User: The target is large ribosomal subunit protein bL21 from a Candidatus Dojkabacteria bacterium, possibly just one domain of it, and the binder is a 74-residue minibinder.

Target sequence: MAKVAVIKINSAQYIVEEGKTYEVPKFSAEVGSRFEVPEVLALDIDGKYEVGTPLLNDRKVVLEILEQSKGEKVIQRIYKAKSRYRRIRGHRKQVTKFRVVSIA

Starting binder: ESPDEVMLRLFRELLEAMGEFRRSKPSKKNKRIYMKKRRRLRRLFKKYPEASENKRETVQALLLLFYHMIERAQ

The two are predicted to dock like this:
Amino acid sequence: MAKVAVIKINSAQYIVEEGKTYEVPKFSAEVGSRFEVPEVLALDIDGKYEVGTPLLNDRKVVLEILEQSKGEKVIQRIYKAKSRYRRIRGHRKQVTKFRVVSIA
Amino acid sequence: ESPDEVMLRLFRELLEAMGEFRRSKPSKKNKRIYMKKRRRLRRLFKKYPEASENKRETVQALLLLFYHMIERAQ
Repeated sequence: MAKVAVIKINSAQYIVEEGKTYEVPKFSAEVGSRFEVPEVLALDIDGKYEVGTPLLNDRKVVLEILEQSKGEKVIQRIYKAKSRYRRIRGHRKQVTKFRVVSIA
Repeated sequence: ESPDEVMLRLFRELLEAMGEFRRSKPSKKNKRIYMKKRRRLRRLFKKYPEASENKRETVQALLLLFYHMIERAQ
């Protein structure tokens, strides 16, 4: 039986499953920390679903923050060479990687 | 019918469809039927971007949950 939630981070909704890993556009959190999602919109636990209007304030989704990417070093390369413009357009995007620890 | 009234109707229709799906036996045919119903409701949802944000967020969350419910059914 899976535990599933619809969560909101930075104005975007994501559907996540307990125990799975995801990458989303970067949000503020310390790597290695447990992060309690501030906005939970819906959940489905063992076939019983619950939906907020729009938030479920009494429910908790906890993430473990695995990785934060940083892209600021790429800016200095723009000043020096044409080939660096192409690498900058294909450079790593800023993402937060996390694992869903619990949905309750 | 106002945009917010459409959101309330979509909310009710999605809850009803989710309950119907849960009471049915999962099969490839059933999954296809309910995914088609979900797609029709999602199309209507998209026609009303001017509805209140709270109501739109609730309907959007239900659309995501219903999709996942159909996909996972065994």

How does the starting design sit?

Model: All structures and outcomes here are unverified predictions from a structural model, not measurements. The binder lays helix 3 across the target's strands and an adjoining loop. Its A61 and L64 meet target V6 and Q13, flanked by E57 at target K8 and H68 at target E17. Binder M18, on helix 1, joins L65 and M69 against target Y49. Each mutant is compared with the incumbent, the best design so far.

User: Binder A61, on helix 3, rests against target V6 and L41, and its backbone hydrogen-bonds to target Q13. Could A61->G give a tighter hold?

Model: No, the predicted hold is far looser, and the starting design stays. The mutant has no reliable placement on the target. Glycine removes the methyl group that meets V6 and L41, and its flexibility probably weakens the helix too.

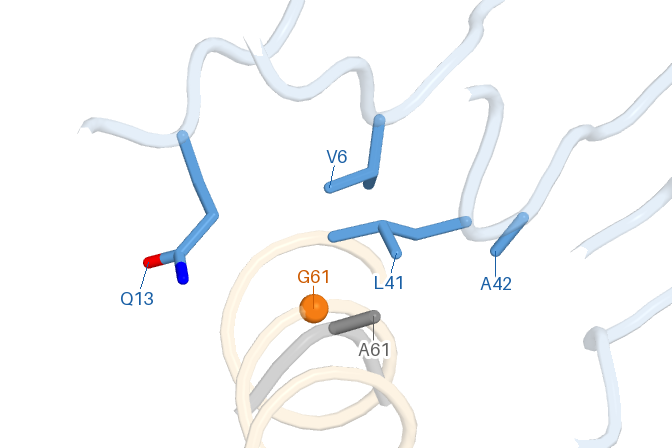
A61->G near target V6, Q13, L41 and A42, with the old side chain gray, the new one orange and target residues blue. These views use one predicted model apiece and draw its polar contacts as dashes; the text goes by what most predictions agree on, which may be fewer bonds.

User: Binder L64, a turn further along, touches target V6 and Q13. Predict the outcome of L64->Y on complex formation.

Model: Complex formation is predicted to be strongly disfavoured, so leucine stays. No convincing pose emerges. A rigid aromatic ring may fit poorly on a surface that accommodates leucine.

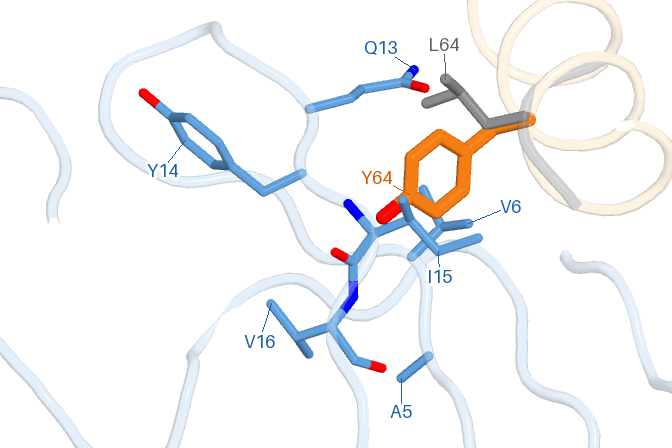
L64->Y overlaid on the incumbent's pose, near target V6, Q13, Y14 and I15.

User: Binder L65, also on helix 3, lies against target Y49. Can L65->I be regarded as beneficial for engagement?

Model: No, it is predicted to be highly detrimental and is dropped. The binder's position becomes uncertain. Isoleucine is just as large and hydrophobic but branches nearer the backbone, which suggests that shape matters here.

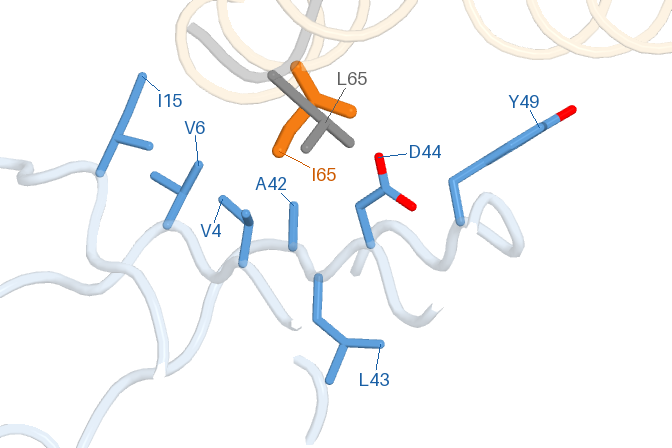
L65->I near target V4, V6, I15, L43 and Y49.

User: Binder R22, on helix 1, forms a salt bridge with target D44, touches target G47 and hydrogen-bonds to its backbone. Would you expect R22->D to destabilise the complex?

Model: Yes, it is likely to be severely destabilised, and arginine is retained. No dependable pose is found. Aspartate lacks arginine's reach and hydrogen-bond donors, and it would bring a negative charge toward D44.

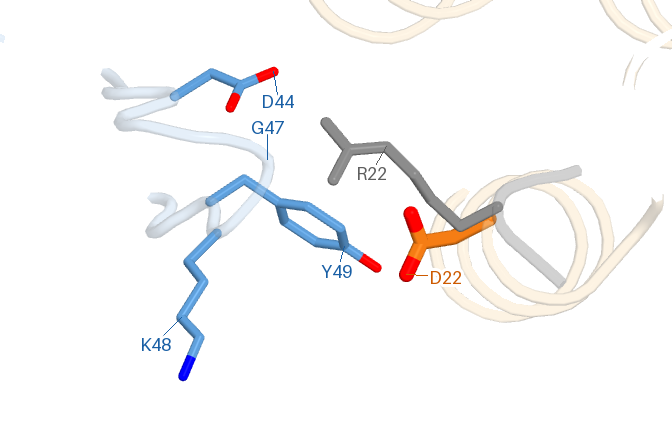
R22->D near target D44, G47, K48 and Y49.

User: Binder E57, early in helix 3, makes a salt bridge with target K8, and its backbone hydrogen-bonds to target Q13. What does E57->D do to the strength of the complex?

Model: It strengthens it greatly in the prediction, and this mutant becomes the incumbent. D57 keeps both interactions, and binder E53 now also pairs with K8. The shorter side chain may hold the same charge with less flexibility and let the helix settle more snugly, though the contacts do not prove this.

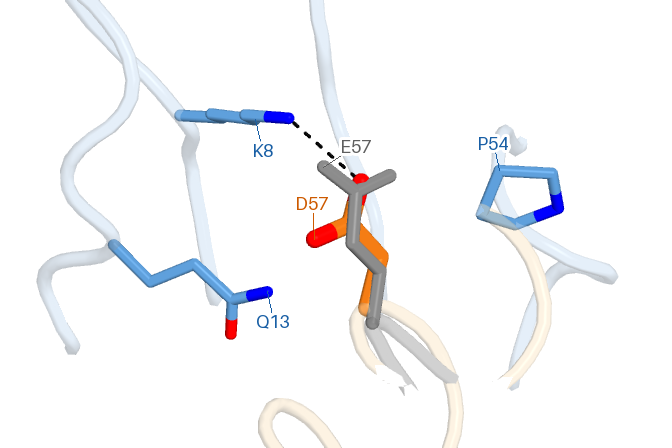
E57->D near target K8, Q13 and P54.

User: With D57 in place, binder L64 touches target I15 as well as V6 and Q13. Could L64->V tighten the hold?

Model: No, a much looser hold is predicted, and the incumbent stands. The mutant finds no clear seat. Valine is shorter and less suited to helices, so it probably covers this patch poorly. Together with the tyrosine result, this points to a need for leucine's particular shape.

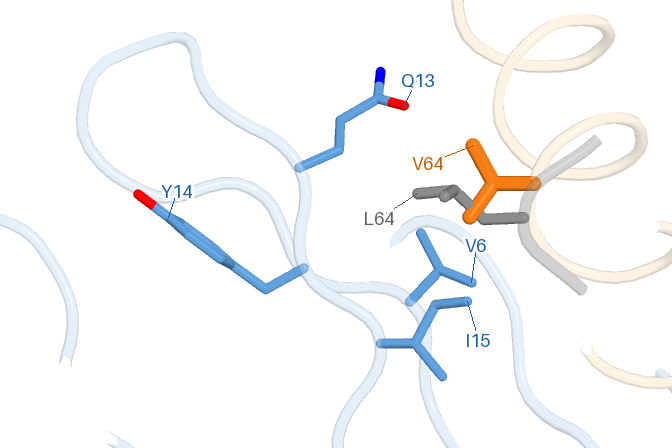
L64->V near target V6, Q13, Y14 and I15.

User: Binder A61 still sits on target V6 and L41, with its backbone bonded to Q13. Predict the outcome of A61->I on complex formation.

Model: It is predicted to be heavily disfavoured, so alanine remains. The model cannot place the binder with confidence. The helix seems to lie so close to the strands here that a branched side chain would push them apart.

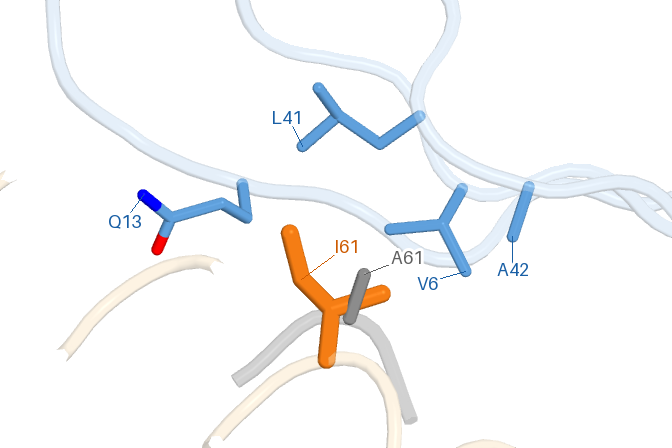
A61->I near target V6, Q13, L41 and A42.

User: Binder R22 still reaches target D44 and G47. Can R22->Y be regarded as beneficial?

Model: No, it is expected to be very detrimental and is not kept. Again there is no trustworthy pose. Tyrosine is uncharged, so repulsion cannot explain both swaps at this position. More likely, each loses arginine's long, positive, hydrogen-bonding side chain.

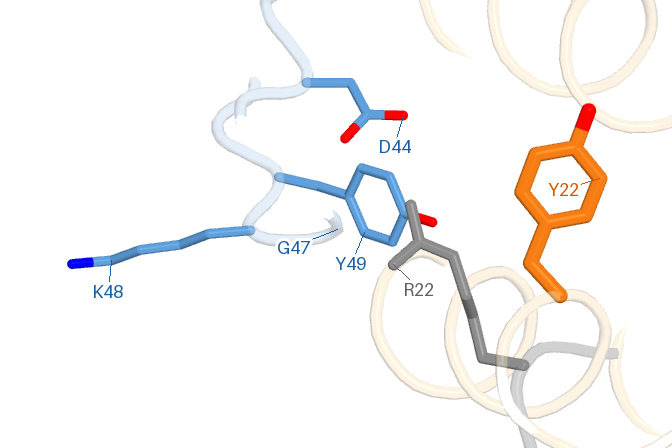
R22->Y near target D44, G47, K48 and Y49.

User: Binder E53, on helix 3, has a salt bridge with target K8 in the incumbent. Would you expect E53->S to destabilise the complex?

Model: No, stability likely stays about the same, and the incumbent keeps E53. Serine makes no lasting contact with the target, while binder R22 gains one with target Y49. The E53 bridge therefore looks dispensable, perhaps because D57 already pairs with K8, and is unlikely to explain the earlier gain by itself.

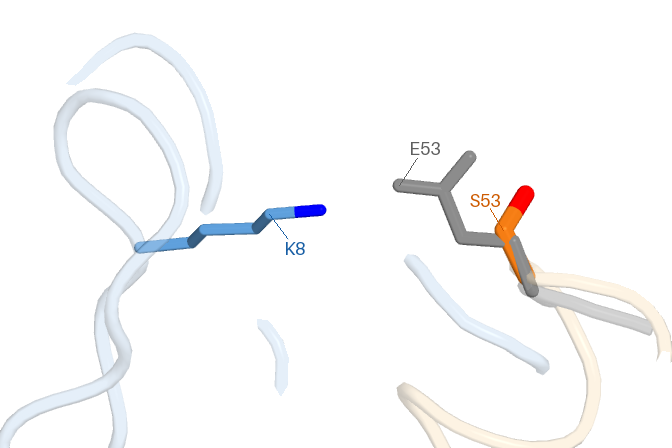
E53->S near target K8.

User: Back at binder A61, with its contacts to target V6, L41 and Q13, what does A61->E do to the strength of the complex?

Model: It weakens it sharply in the model and is discarded. No well-defined arrangement results. Glutamate probably crowds the site, with the added cost of burying a charge beside hydrophobic residues.

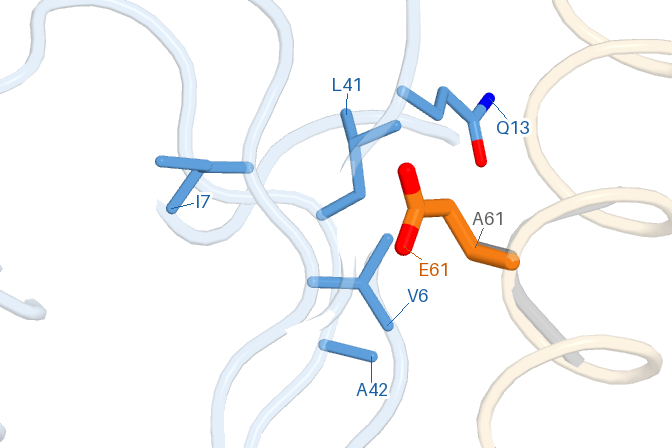
A61->E overlaid on the incumbent's pose, near target V6, I7, Q13 and L41.

User: At that same position, where alanine meets target V6 and L41, could A61->L give a tighter hold?

Model: No, the computed hold is far looser, and A61 stays. The pose is again unresolved. Leucine is hydrophobic and forms helices readily, so size is the likeliest problem. Glycine seems to offer too little here, and isoleucine, glutamate and leucine too much.

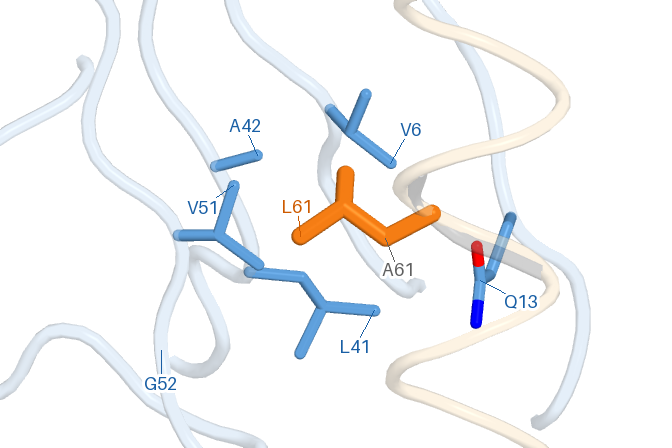
A61->L overlaid on the incumbent's pose, near target V6, Q13, L41 and V51.

User: Binder L64 covers target V6, Q13 and I15. Predict the outcome of L64->F on complex formation.

Model: Formation is predicted to be strongly disfavoured, leaving the incumbent unchanged. Yet F64 touches the same residues, and binder R22 gains contact with target Y49, so the contacts do not explain the loss. A poorer fit than leucine's would be consistent with the tyrosine and valine results, and it suggests that tyrosine's hydroxyl is not the whole problem.

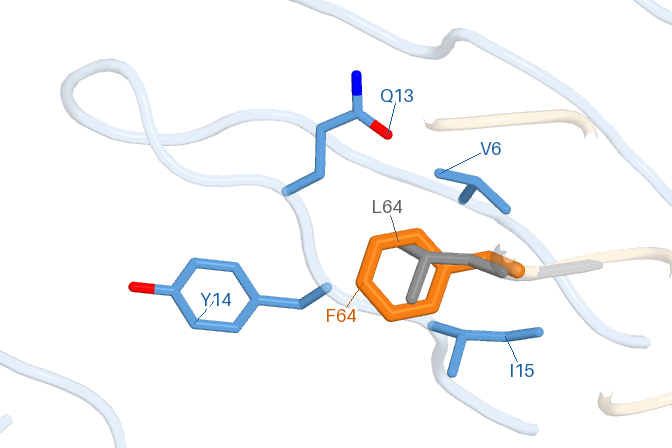
L64->F near target V6, Q13, Y14 and I15.

User: Binder F11, on helix 1, has no persistent contact with the target. Can F11->R be regarded as beneficial for engagement?

Model: Yes, it is predicted to be beneficial, and the mutant becomes the incumbent, carrying both R11 and D57. R11 only grazes target V51 and T53. Binder R22 also gains contact with target Y49, but it does so with E53->S and L64->F too, so these contacts hardly account for the gain. A flexible, charged side chain may simply suit this edge of the interface better than an aromatic one.

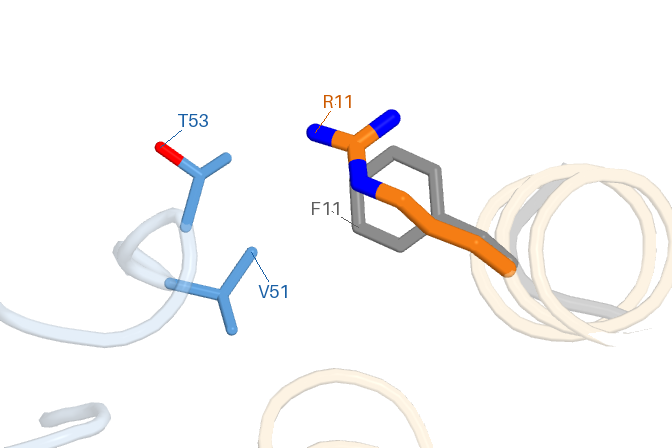
F11->R near target V51 and T53.

User: Binder N54, on helix 3, leans on P54 in the target's loop. Would you expect N54->D to destabilise the complex?

Model: No, stability is likely about unchanged, and asparagine stays. D54 keeps the contact with the proline. The two side chains have similar shapes, which probably matters more here than charge.

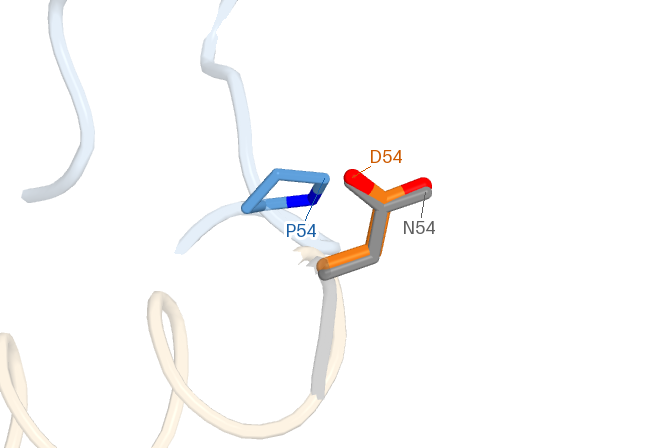
N54->D near target P54.

User: Binder H68, late in helix 3, touches target V4, I15 and E17 and hydrogen-bonds to E17. What does H68->Y do to the strength of the complex?

Model: Nothing notable is predicted, so histidine is kept. Y68 still lies on V4 and I15 and hydrogen-bonds to E17, though it no longer packs against that residue. Either ring apparently supplies a flat face for the hydrophobic residues and a donor for the glutamate.

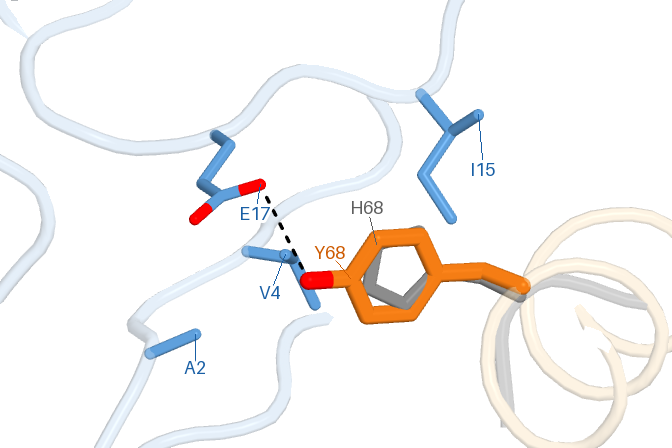
H68->Y near target A2, V4, I15 and E17.

User: Binder L65 still rests on target Y49. Could L65->E give a tighter hold?

Model: No, it is expected to be much looser, and L65 remains. The mutant has no credible pose. Glutamate would put a charge in largely hydrophobic surroundings, near the acidic target D44. Since isoleucine also fares badly, the site seems to need both leucine's nonpolar character and its shape.

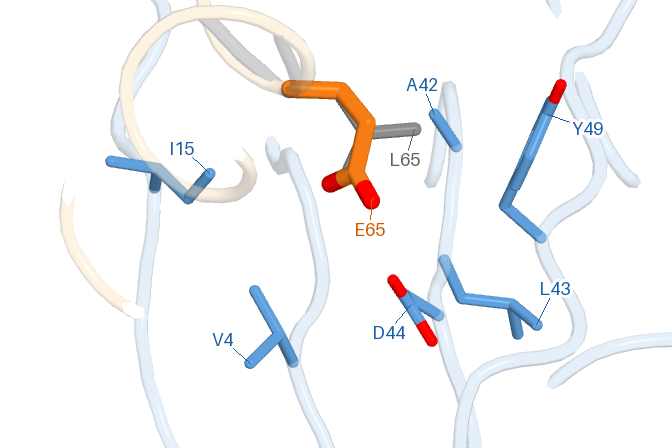
L65->E overlaid on the incumbent's pose, near target V4, I15, L43, D44 and Y49.

User: Binder T58, on helix 3, hydrogen-bonds to the backbone of target G52. Predict the outcome of T58->V on complex formation.

Model: It is predicted to be essentially unaffected, and the incumbent keeps threonine. Valine loses the hydrogen bond but nestles against target T53 and P54. The new packing may offset the lost polar interaction.

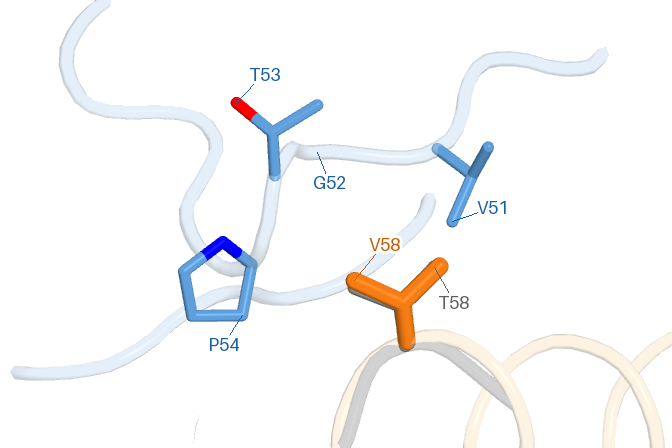
T58->V near target V51, G52, T53 and P54.

User: Which design is best overall?

Model: The one carrying E57->D and F11->R, which is predicted to bind far better than the start, with a confidently modelled interface.

Final binder: ESPDEVMLRLRRELLEAMGEFRRSKPSKKNKRIYMKKRRRLRRLFKKYPEASENKRDTVQALLLLFYHMIERAQ

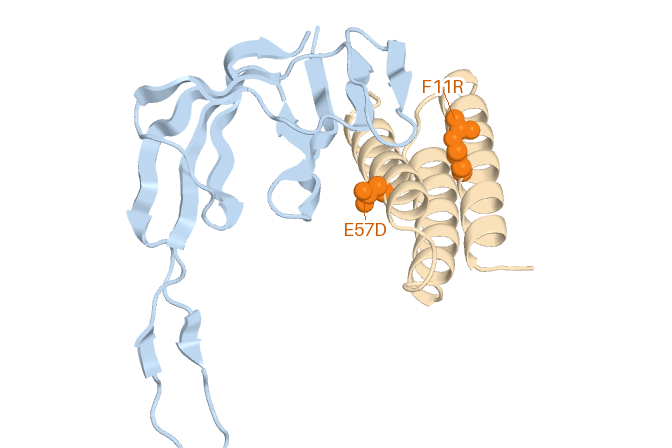
The whole final complex, with the target pale blue, the binder pale orange and side chains that differ from the start as orange spheres.

User: What does this target want from a binder?

Model: The predictions favour a helix lying close against the target's strands, with closely fitted side chains at its centre. That means alanine at binder position 61, against target V6 and L41, and leucines at 64, against target V6 and Q13, and at 65, against target Y49. Binder M18, Q60, L62 and M69 add contacts but are untested.

Around that centre, they favour aspartate at binder 57, which in the final design pairs with target K8 and packs against L41 and P54. They also favour arginine at 22, which hydrogen-bonds to the backbone of target G47 and lies on Y49, although its starting salt bridge with D44 is absent from the final model. Arginine is preferred to phenylalanine at 11, for unclear reasons. The margins look more tolerant, accepting glutamate or serine at binder 53, asparagine or aspartate at 54, threonine or valine at 58, and histidine or tyrosine at 68.

The swaps to avoid, by these predictions, are glycine or larger side chains at binder 61, valine or aromatic rings at 64, isoleucine or glutamate at 65, and aspartate or tyrosine at 22.